Substitutions in a nanobody against a bacterial mRNA interferase

Target, a bacterial mRNA interferase: MKEDWIYKRGDLYYANLNPYFGSEQGGTRPVLVLQNNVGNFFCPTLIVAPLTSKWIKKKEQPTHYALESVPELGLKSVVLLEQIKTIDKRRVLSYIGRVSREEMRAIDDALQVSLDIHIPEEMEAP

Starting nanobody, numbered sequentially along its chain: EVQLVESGGGVVQPGGSLRLSCVASRIIVSENYMAWYRQTPGNQRDWLATIDNDGIISYADSVKGRFTVSRDNAKNTVYLQMNSLRPEDTALYYCRDMTYNYWGQGTLVTVSS

Here is the predicted structure of the unmutated complex.
Amino acid sequence: MKEDWIYKRGDLYYANLNPYFGSEQGGTRPVLVLQNNVGNFFCPTLIVAPLTSKWIKKKEQPTHYALESVPELGLKSVVLLEQIKTIDKRRVLSYIGRVSREEMRAIDDALQVSLDIHIPEEMEAP
Amino acid sequence: EVQLVESGGGVVQPGGSLRLSCVASRIIVSENYMAWYRQTPGNQRDWLATIDNDGIISYADSVKGRFTVSRDNAKNTVYLQMNSLRPEDTALYYCRDMTYNYWGQGTLVTVSS
Repeated sequence: MKEDWIYKRGDLYYANLNPYFGSEQGGTRPVLVLQNNVGNFFCPTLIVAPLTSKWIKKKEQPTHYALESVPELGLKSVVLLEQIKTIDKRRVLSYIGRVSREEMRAIDDALQVSLDIHIPEEMEAP
Repeated sequence: EVQLVESGGGVVQPGGSLRLSCVASRIIVSENYMAWYRQTPGNQRDWLATIDNDGIISYADSVKGRFTVSRDNAKNTVYLQMNSLRPEDTALYYCRDMTYNYWGQGTLVTVSS
């Protein structure tokens, strides 16, 4: 990425996740930025979830989300919210696109499942 | 630095076949997400197919069943086999490395009687 690039929550990038071990989703693959935009601006790192295309024939899980709003992916892909990781911005290779606001809300539900987070109803109001 | 060179375009009759090649330098096609696009004059480039680093392939509905992507890792080459060609397949065809966002120069395919 160019040095003055601005990262945003909901952005998709190709990133190099090597090396990896065992069941980790590694290799060069799409990642979804989950970090808040203050962190995206100031930190040298991003908090991301990897995508995979291998799941298509697998049983759906509550920490998985199948993306539909980013045609630039070119592959039917699923976000793996159980495999969140912190990466250095230098791992980012190229920009893909941005996930819609509607899908990000659904992704947030899967994140809450993955991290066992419960948000009180009074705090969920617009 | 990175070069993607498409070849195999030409003139063919409706119902015919062509095989396009994309030879890559300074990247390894089997480690990257590689794609084929096409473009008609005055229009955006249309996505046709992607092959990921695990060999999983996806196709646009307009070409599914007629076009096949493959690769030869020893030759660092991605192929597009185009069968049952139609006049609307007439376009400039591009190879793309999606991982690093590099484009080839394109190869022209003309389908006419």

All structures and effects on binding were predicted by computer, and none was confirmed by experiment.

1. The M98I and N101D variant was predicted to bind far worse and was dropped. In the starting baseline, M98 of the binder's CDR3 loop lay against target Y14, while binder N101 had no steady partner. The variant could not be placed reliably on the target. Branched isoleucine may have fitted the aromatic ring less well than flexible methionine, but the added charge at 101 could also have contributed.

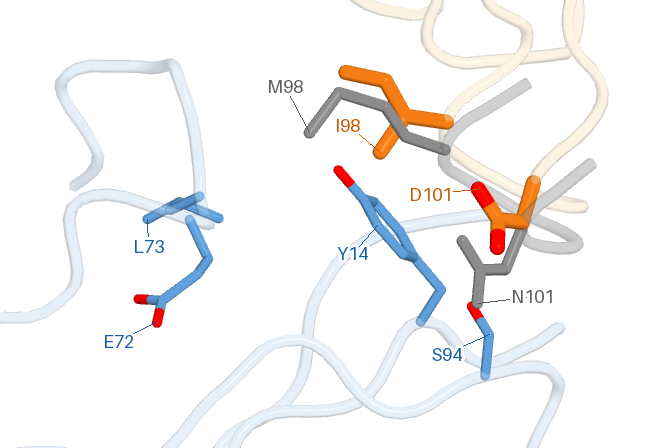
M98I and N101D near target Y14, E72, L73 and S94, with old side chains in gray, new ones in orange and target residues in blue. Only one of the repeated predictions is pictured each time, with dashes for its possible hydrogen bonds; a bond that most other predictions lack is treated as absent in the text.

2. The predicted effect of M98Y on binding was strongly negative. Here position 98 changed alone, and that was enough to leave the binding mode uncertain. Although two tyrosines can stack, the space beside target Y14 probably suited a slender, bendable chain better than a rigid ring.

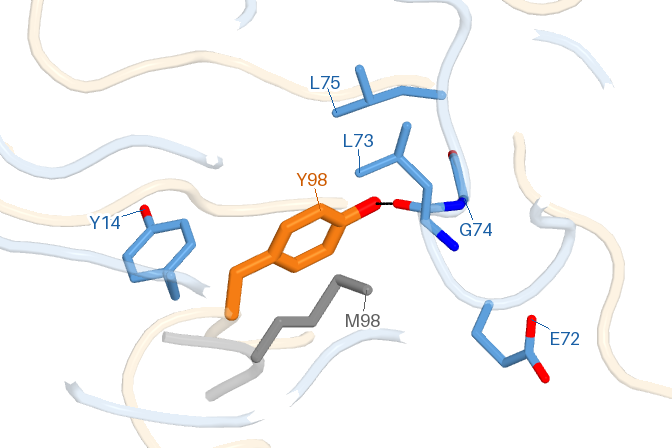
M98Y with target Y14 and residues E72 to L75.

3. With Y33L and T99I, predicted binding weakened sharply. Binder Y33, in CDR1, had reached across target Y14, P30 and L75, and the backbone of T99, in CDR3, had hydrogen-bonded to target S94. No dependable complex emerged afterward. Leucine may have been too short to span the tyrosine's partners, although the two substitutions were not separated.

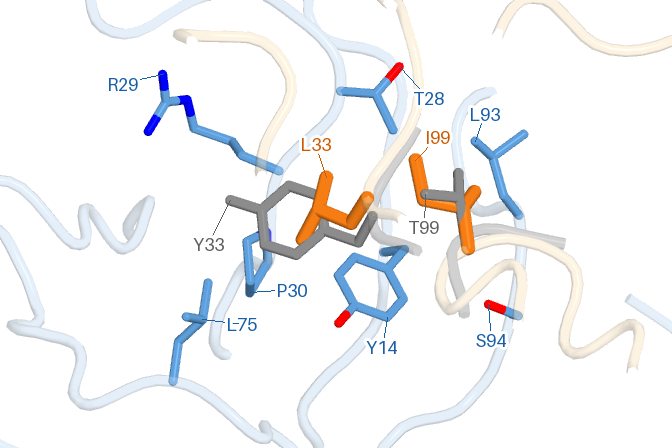
Y33L and T99I with target Y14, P30, L75, L93 and S94.

4. The verdict on N53Q and I56Q was reduced binding in the prediction. In the binder's CDR2, N53 had hydrogen-bonded to the backbone of target T28, and I56 had rested against target S53 and K54. The new contacts could not be established. An extra methylene may have misaligned the amide at 53, or a polar group at 56 may have spoiled nonpolar packing.

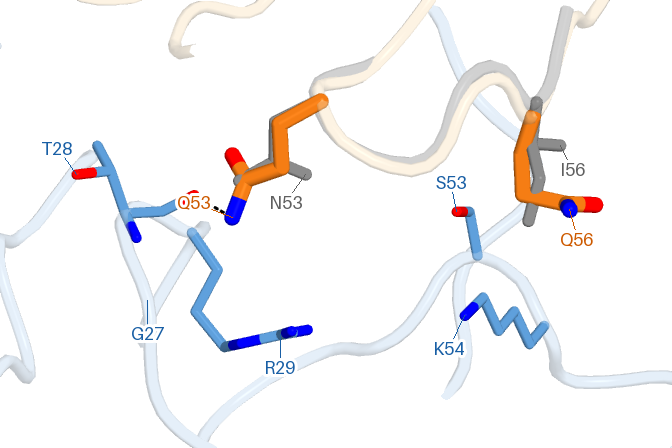
N53Q and I56Q with target T28, S53 and K54.

5. D54L, T99R and N101G together made predicted binding much weaker. Leucine could not retain the salt bridge between binder D54, in CDR2, and target K54. Arginine added bulk and charge where the binder backbone had met target S94, and glycine may have loosened CDR3. Any of these could have mattered, and the modelled complex was too uncertain to distinguish them.

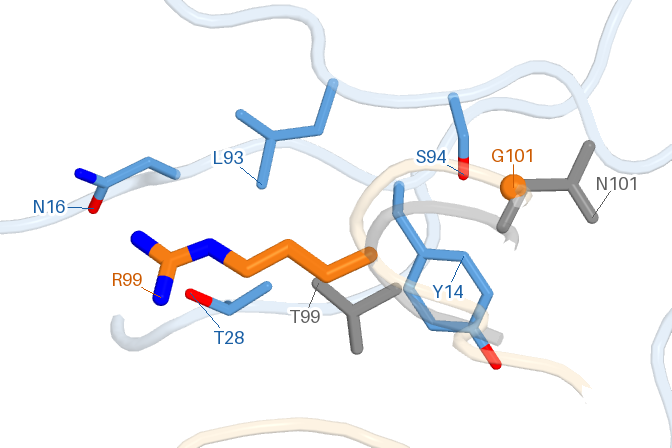
T99R and N101G with target Y14, N16, T28, L93 and S94.

6. The I56L and N101D variant was expected to bind worse, so the starting design remained the baseline. Its position on the target was unresolved. Leucine kept the size and hydrophobicity of binder I56 but moved the branch point, perhaps disturbing the fit against target S53 and K54. However, N101D had also been present in the first variant and might have carried a cost of its own.

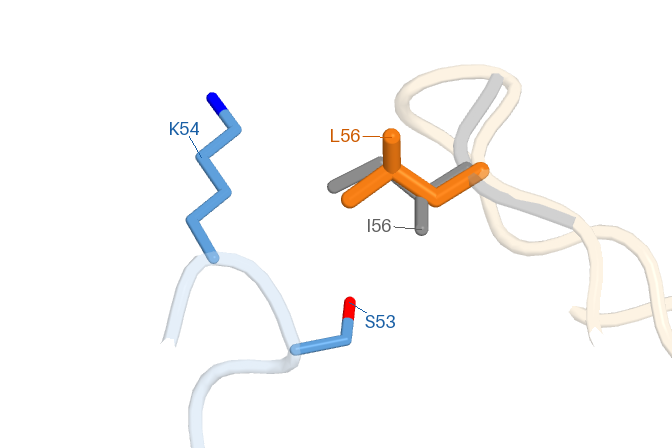
I56L beside target S53 and K54.

7. The computed effect of E31S, I57L and S58E on binding was positive, and this variant became the baseline. In CDR2, binder S58 had contacted only target L75, whereas the longer E58 lay along G74, L75 and K76 of that target loop. Binder positions 31 and 57 merely grazed target T28 and L75, respectively, both before and after. Wider contact and a negative charge near a lysine made S58E the likeliest contributor, though it was never tested alone.

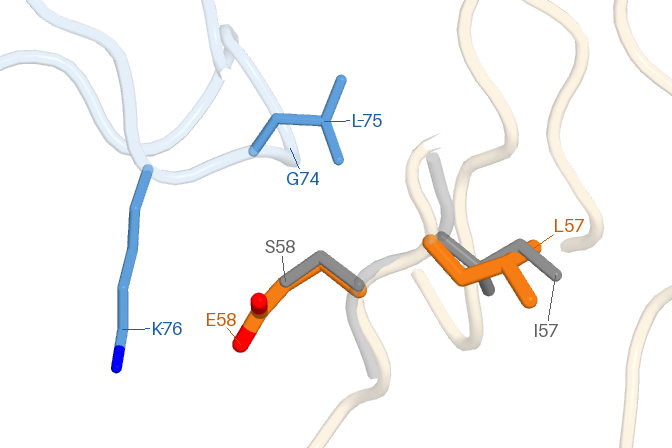
S58E and I57L beside target G74, L75 and K76.

8. With Y33Q and D52L, modelled binding fell far below the new baseline. Binder Y33 had covered target Y14, P30 and L75, and D52, in CDR2, had also leaned on L75. The variant gave no trustworthy arrangement. This second loss involving Y33 suggested that its broad ring mattered, although leucine at 52 might also have fitted poorly.

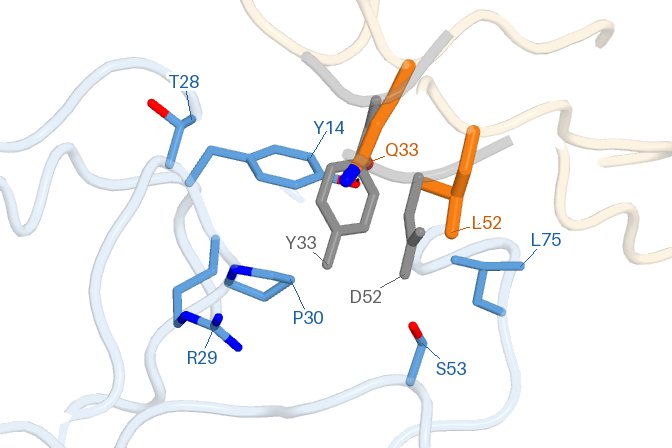
Y33Q and D52L with target Y14, P30, S53 and L75.

9. The verdict on Y100L was essentially unchanged predicted binding, and the baseline kept its tyrosine. Binder Y100, in CDR3, had sat against target L93, whereas leucine only brushed L93 and S94. Nearby, binder T99 gained contact with target Y14, while binder M98 lost a backbone hydrogen bond to target S94. Either these shifts offset one another or the ring had contributed little.

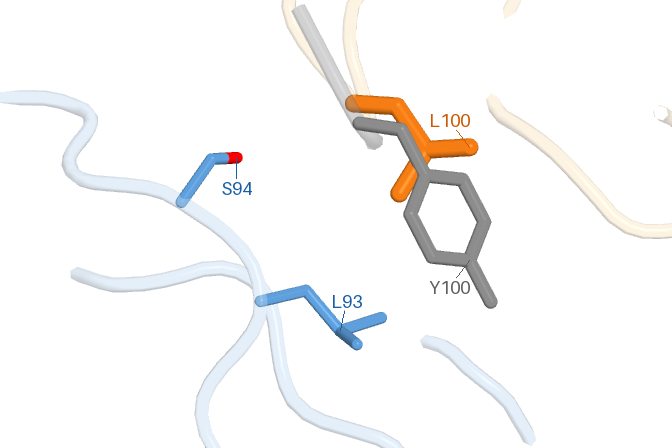
Y100L beside target L93 and S94.

10. L57W made no appreciable difference to predicted binding and was not carried forward. At this CDR2 position, both leucine and tryptophan only skimmed target L75, so the larger side chain apparently added little buried surface. Binder E58 also lost its contact with target K76, without an evident net penalty.

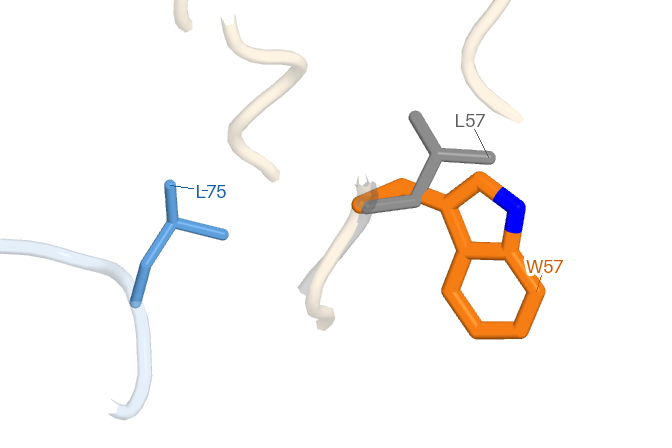
L57W beside target L75.

11. The D52Y variant was predicted to bind far worse and was discarded. The short aspartate in CDR2 had been tucked against target L75, and with tyrosine there the binder found no well-defined placement. Because this was a single substitution, the loss belonged to position 52, which probably lacked room for a large ring.

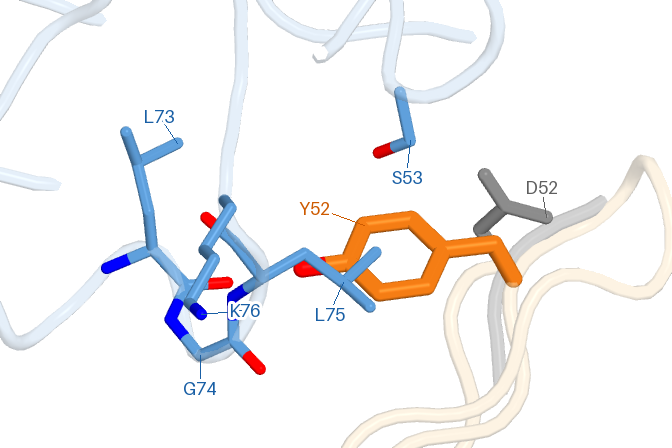
D52Y laid onto the earlier design's pose, with target S53 and residues L73 to K76.

12. The effect of D52S and T99I on predicted binding was positive, and both entered the baseline. Binder S52 kept only a glancing contact with target L75. At binder position 99, threonine had touched target T28; isoleucine instead lay against target Y14 and L93 and preserved the backbone hydrogen bond to S94. The gain came even though binder Y33 lost target P30 and binder M98 lost its backbone bond to target S94. Better hydrophobic packing at 99 was a plausible cause, but the smaller, uncharged serine may also have helped. The result also pointed toward Y33L as the liability in variant 3, which had shared T99I.

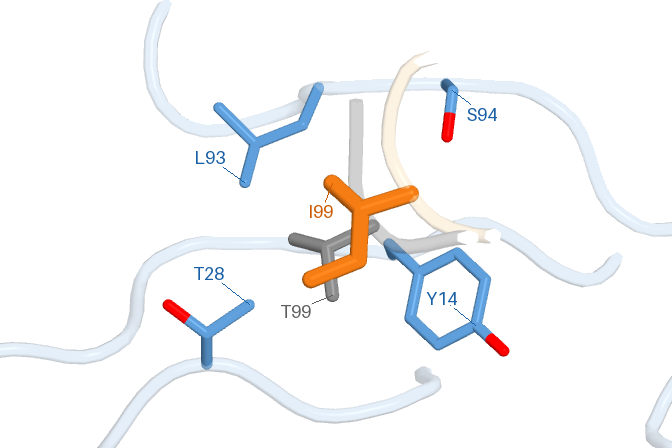
T99I with target Y14, T28, L93 and S94.

13. With M98R and I99M, predicted binding weakened greatly. In this baseline, binder M98 made only light contacts around target Y14, E72 to G74, and S94, while binder I99 was seated against target Y14 and L93. Arginine might in principle have paired with target E72, but no reliable complex supported that idea. Burying a charge at 98 or losing the branched shape at 99 could each have been costly.

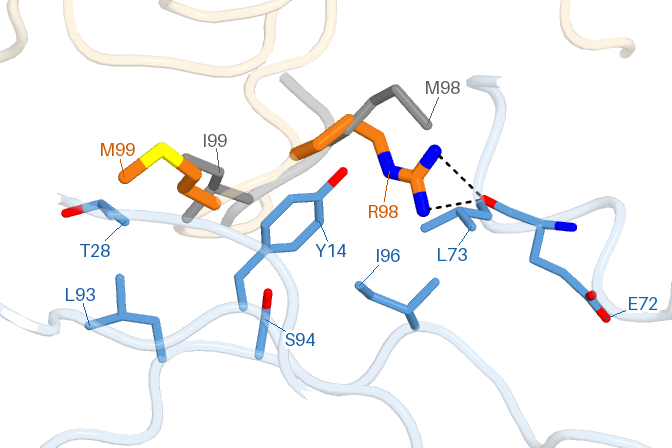
M98R and I99M with target Y14, E72, L73, L93 and S94.

14. The computed verdict on L57T and I99Q was greatly reduced binding. The new side chains could not be assigned partners with confidence. Binder position 57, on the fringe of target L75, had already tolerated tryptophan, so suspicion fell mainly on the polar glutamine replacing I99 against target Y14 and L93. Still, the other residues tried at 57 were all hydrophobic, and threonine could not be cleared.

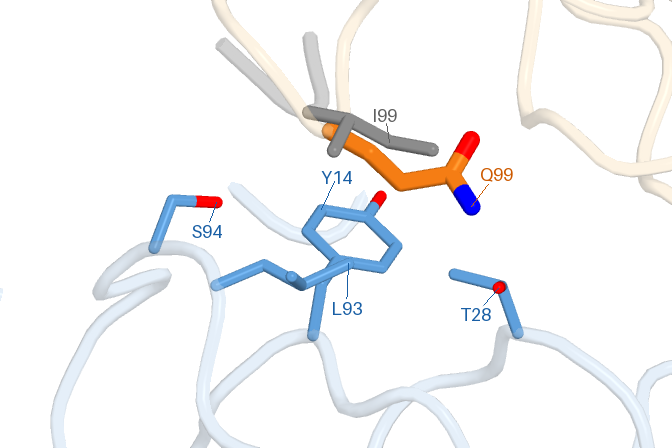
I99Q with target Y14, T28, L93 and S94.

15. E58D made predicted binding stronger and was added to the baseline. Like glutamate, aspartate at this CDR2 position lay against target L75 and K76, but it also formed a hydrogen bond to the K76 backbone. Since the charge was unchanged, the benefit probably came from geometry: a chain shorter by one methylene placed its carboxylate where the target backbone could meet it.

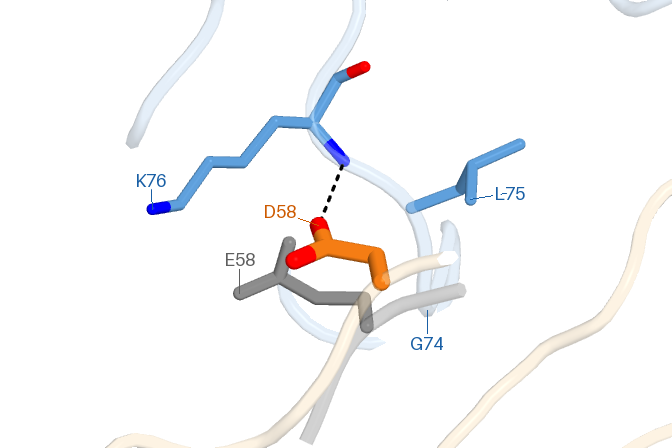
E58D beside target G74, L75 and K76.

16. The Y33Q, D58Y and M98A variant was modelled as binding far worse and was set aside. Binder Y33 had contacted target Y14 and L75, binder M98 had also met Y14, and binder D58 had bonded to the backbone of target K76. No convincing binding mode remained. Lost nonpolar surface around target Y14 and the missing carboxylate were both plausible causes, but their shares could not be separated.

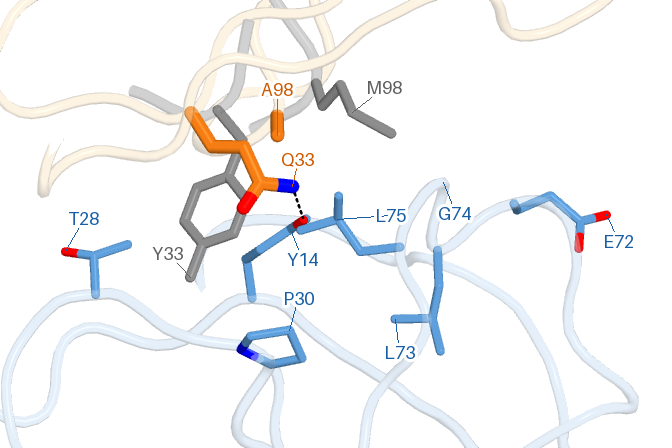
Y33Q and M98A with target Y14, T28, P30 and L75.

The best design overall was variant 15, which carried E31S, D52S, I57L, S58D and T99I relative to the start. It was predicted to bind far better than the starting nanobody, with moderate confidence in the modelled interface.

Final sequence: EVQLVESGGGVVQPGGSLRLSCVASRIIVSSNYMAWYRQTPGNQRDWLATISNDGILDYADSVKGRFTVSRDNAKNTVYLQMNSLRPEDTALYYCRDMIYNYWGQGTLVTVSS

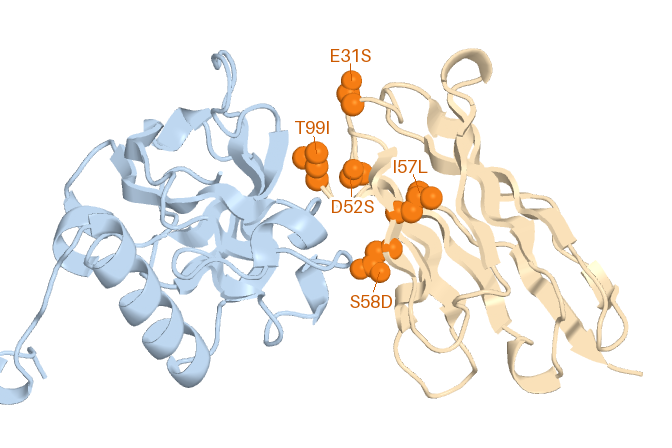
The whole final complex, with the target in pale blue, the binder in pale orange and side chains that differ from the start as orange spheres.

The predictions favored a binder that engaged both the target's strands and its G74 to K76 loop. On the strands, aromatic Y33, flexible M98 and branched, hydrophobic I99 of the binder gathered around target Y14. I99 also reached target T28 and L93, and its backbone bonded to S94. On the loop, a short acidic side chain at binder position 58 had the clearest support, alongside a small residue at 52. Binder Y33 linked the two regions by also contacting target L75.

Further contacts came from the binder's short amide N53, bonded to the backbone of target T28, and nonpolar I56, against target S53 and K54. Binder W47 and T50 held target G74 and L75 but were never varied. Nor was binder framework residue K64, which ended up near the like charge of target K76.

The predictions argued most directly against tyrosine, and by inference other bulky rings, at binder positions 52 and 98. Combined substitutions gave less certain warnings against removing the ring at 33, altering N53, D54 or I56, or placing a long polar or charged side chain at 99. Positions 57 and 100 were more forgiving, each accepting another hydrophobic residue with little change in predicted binding.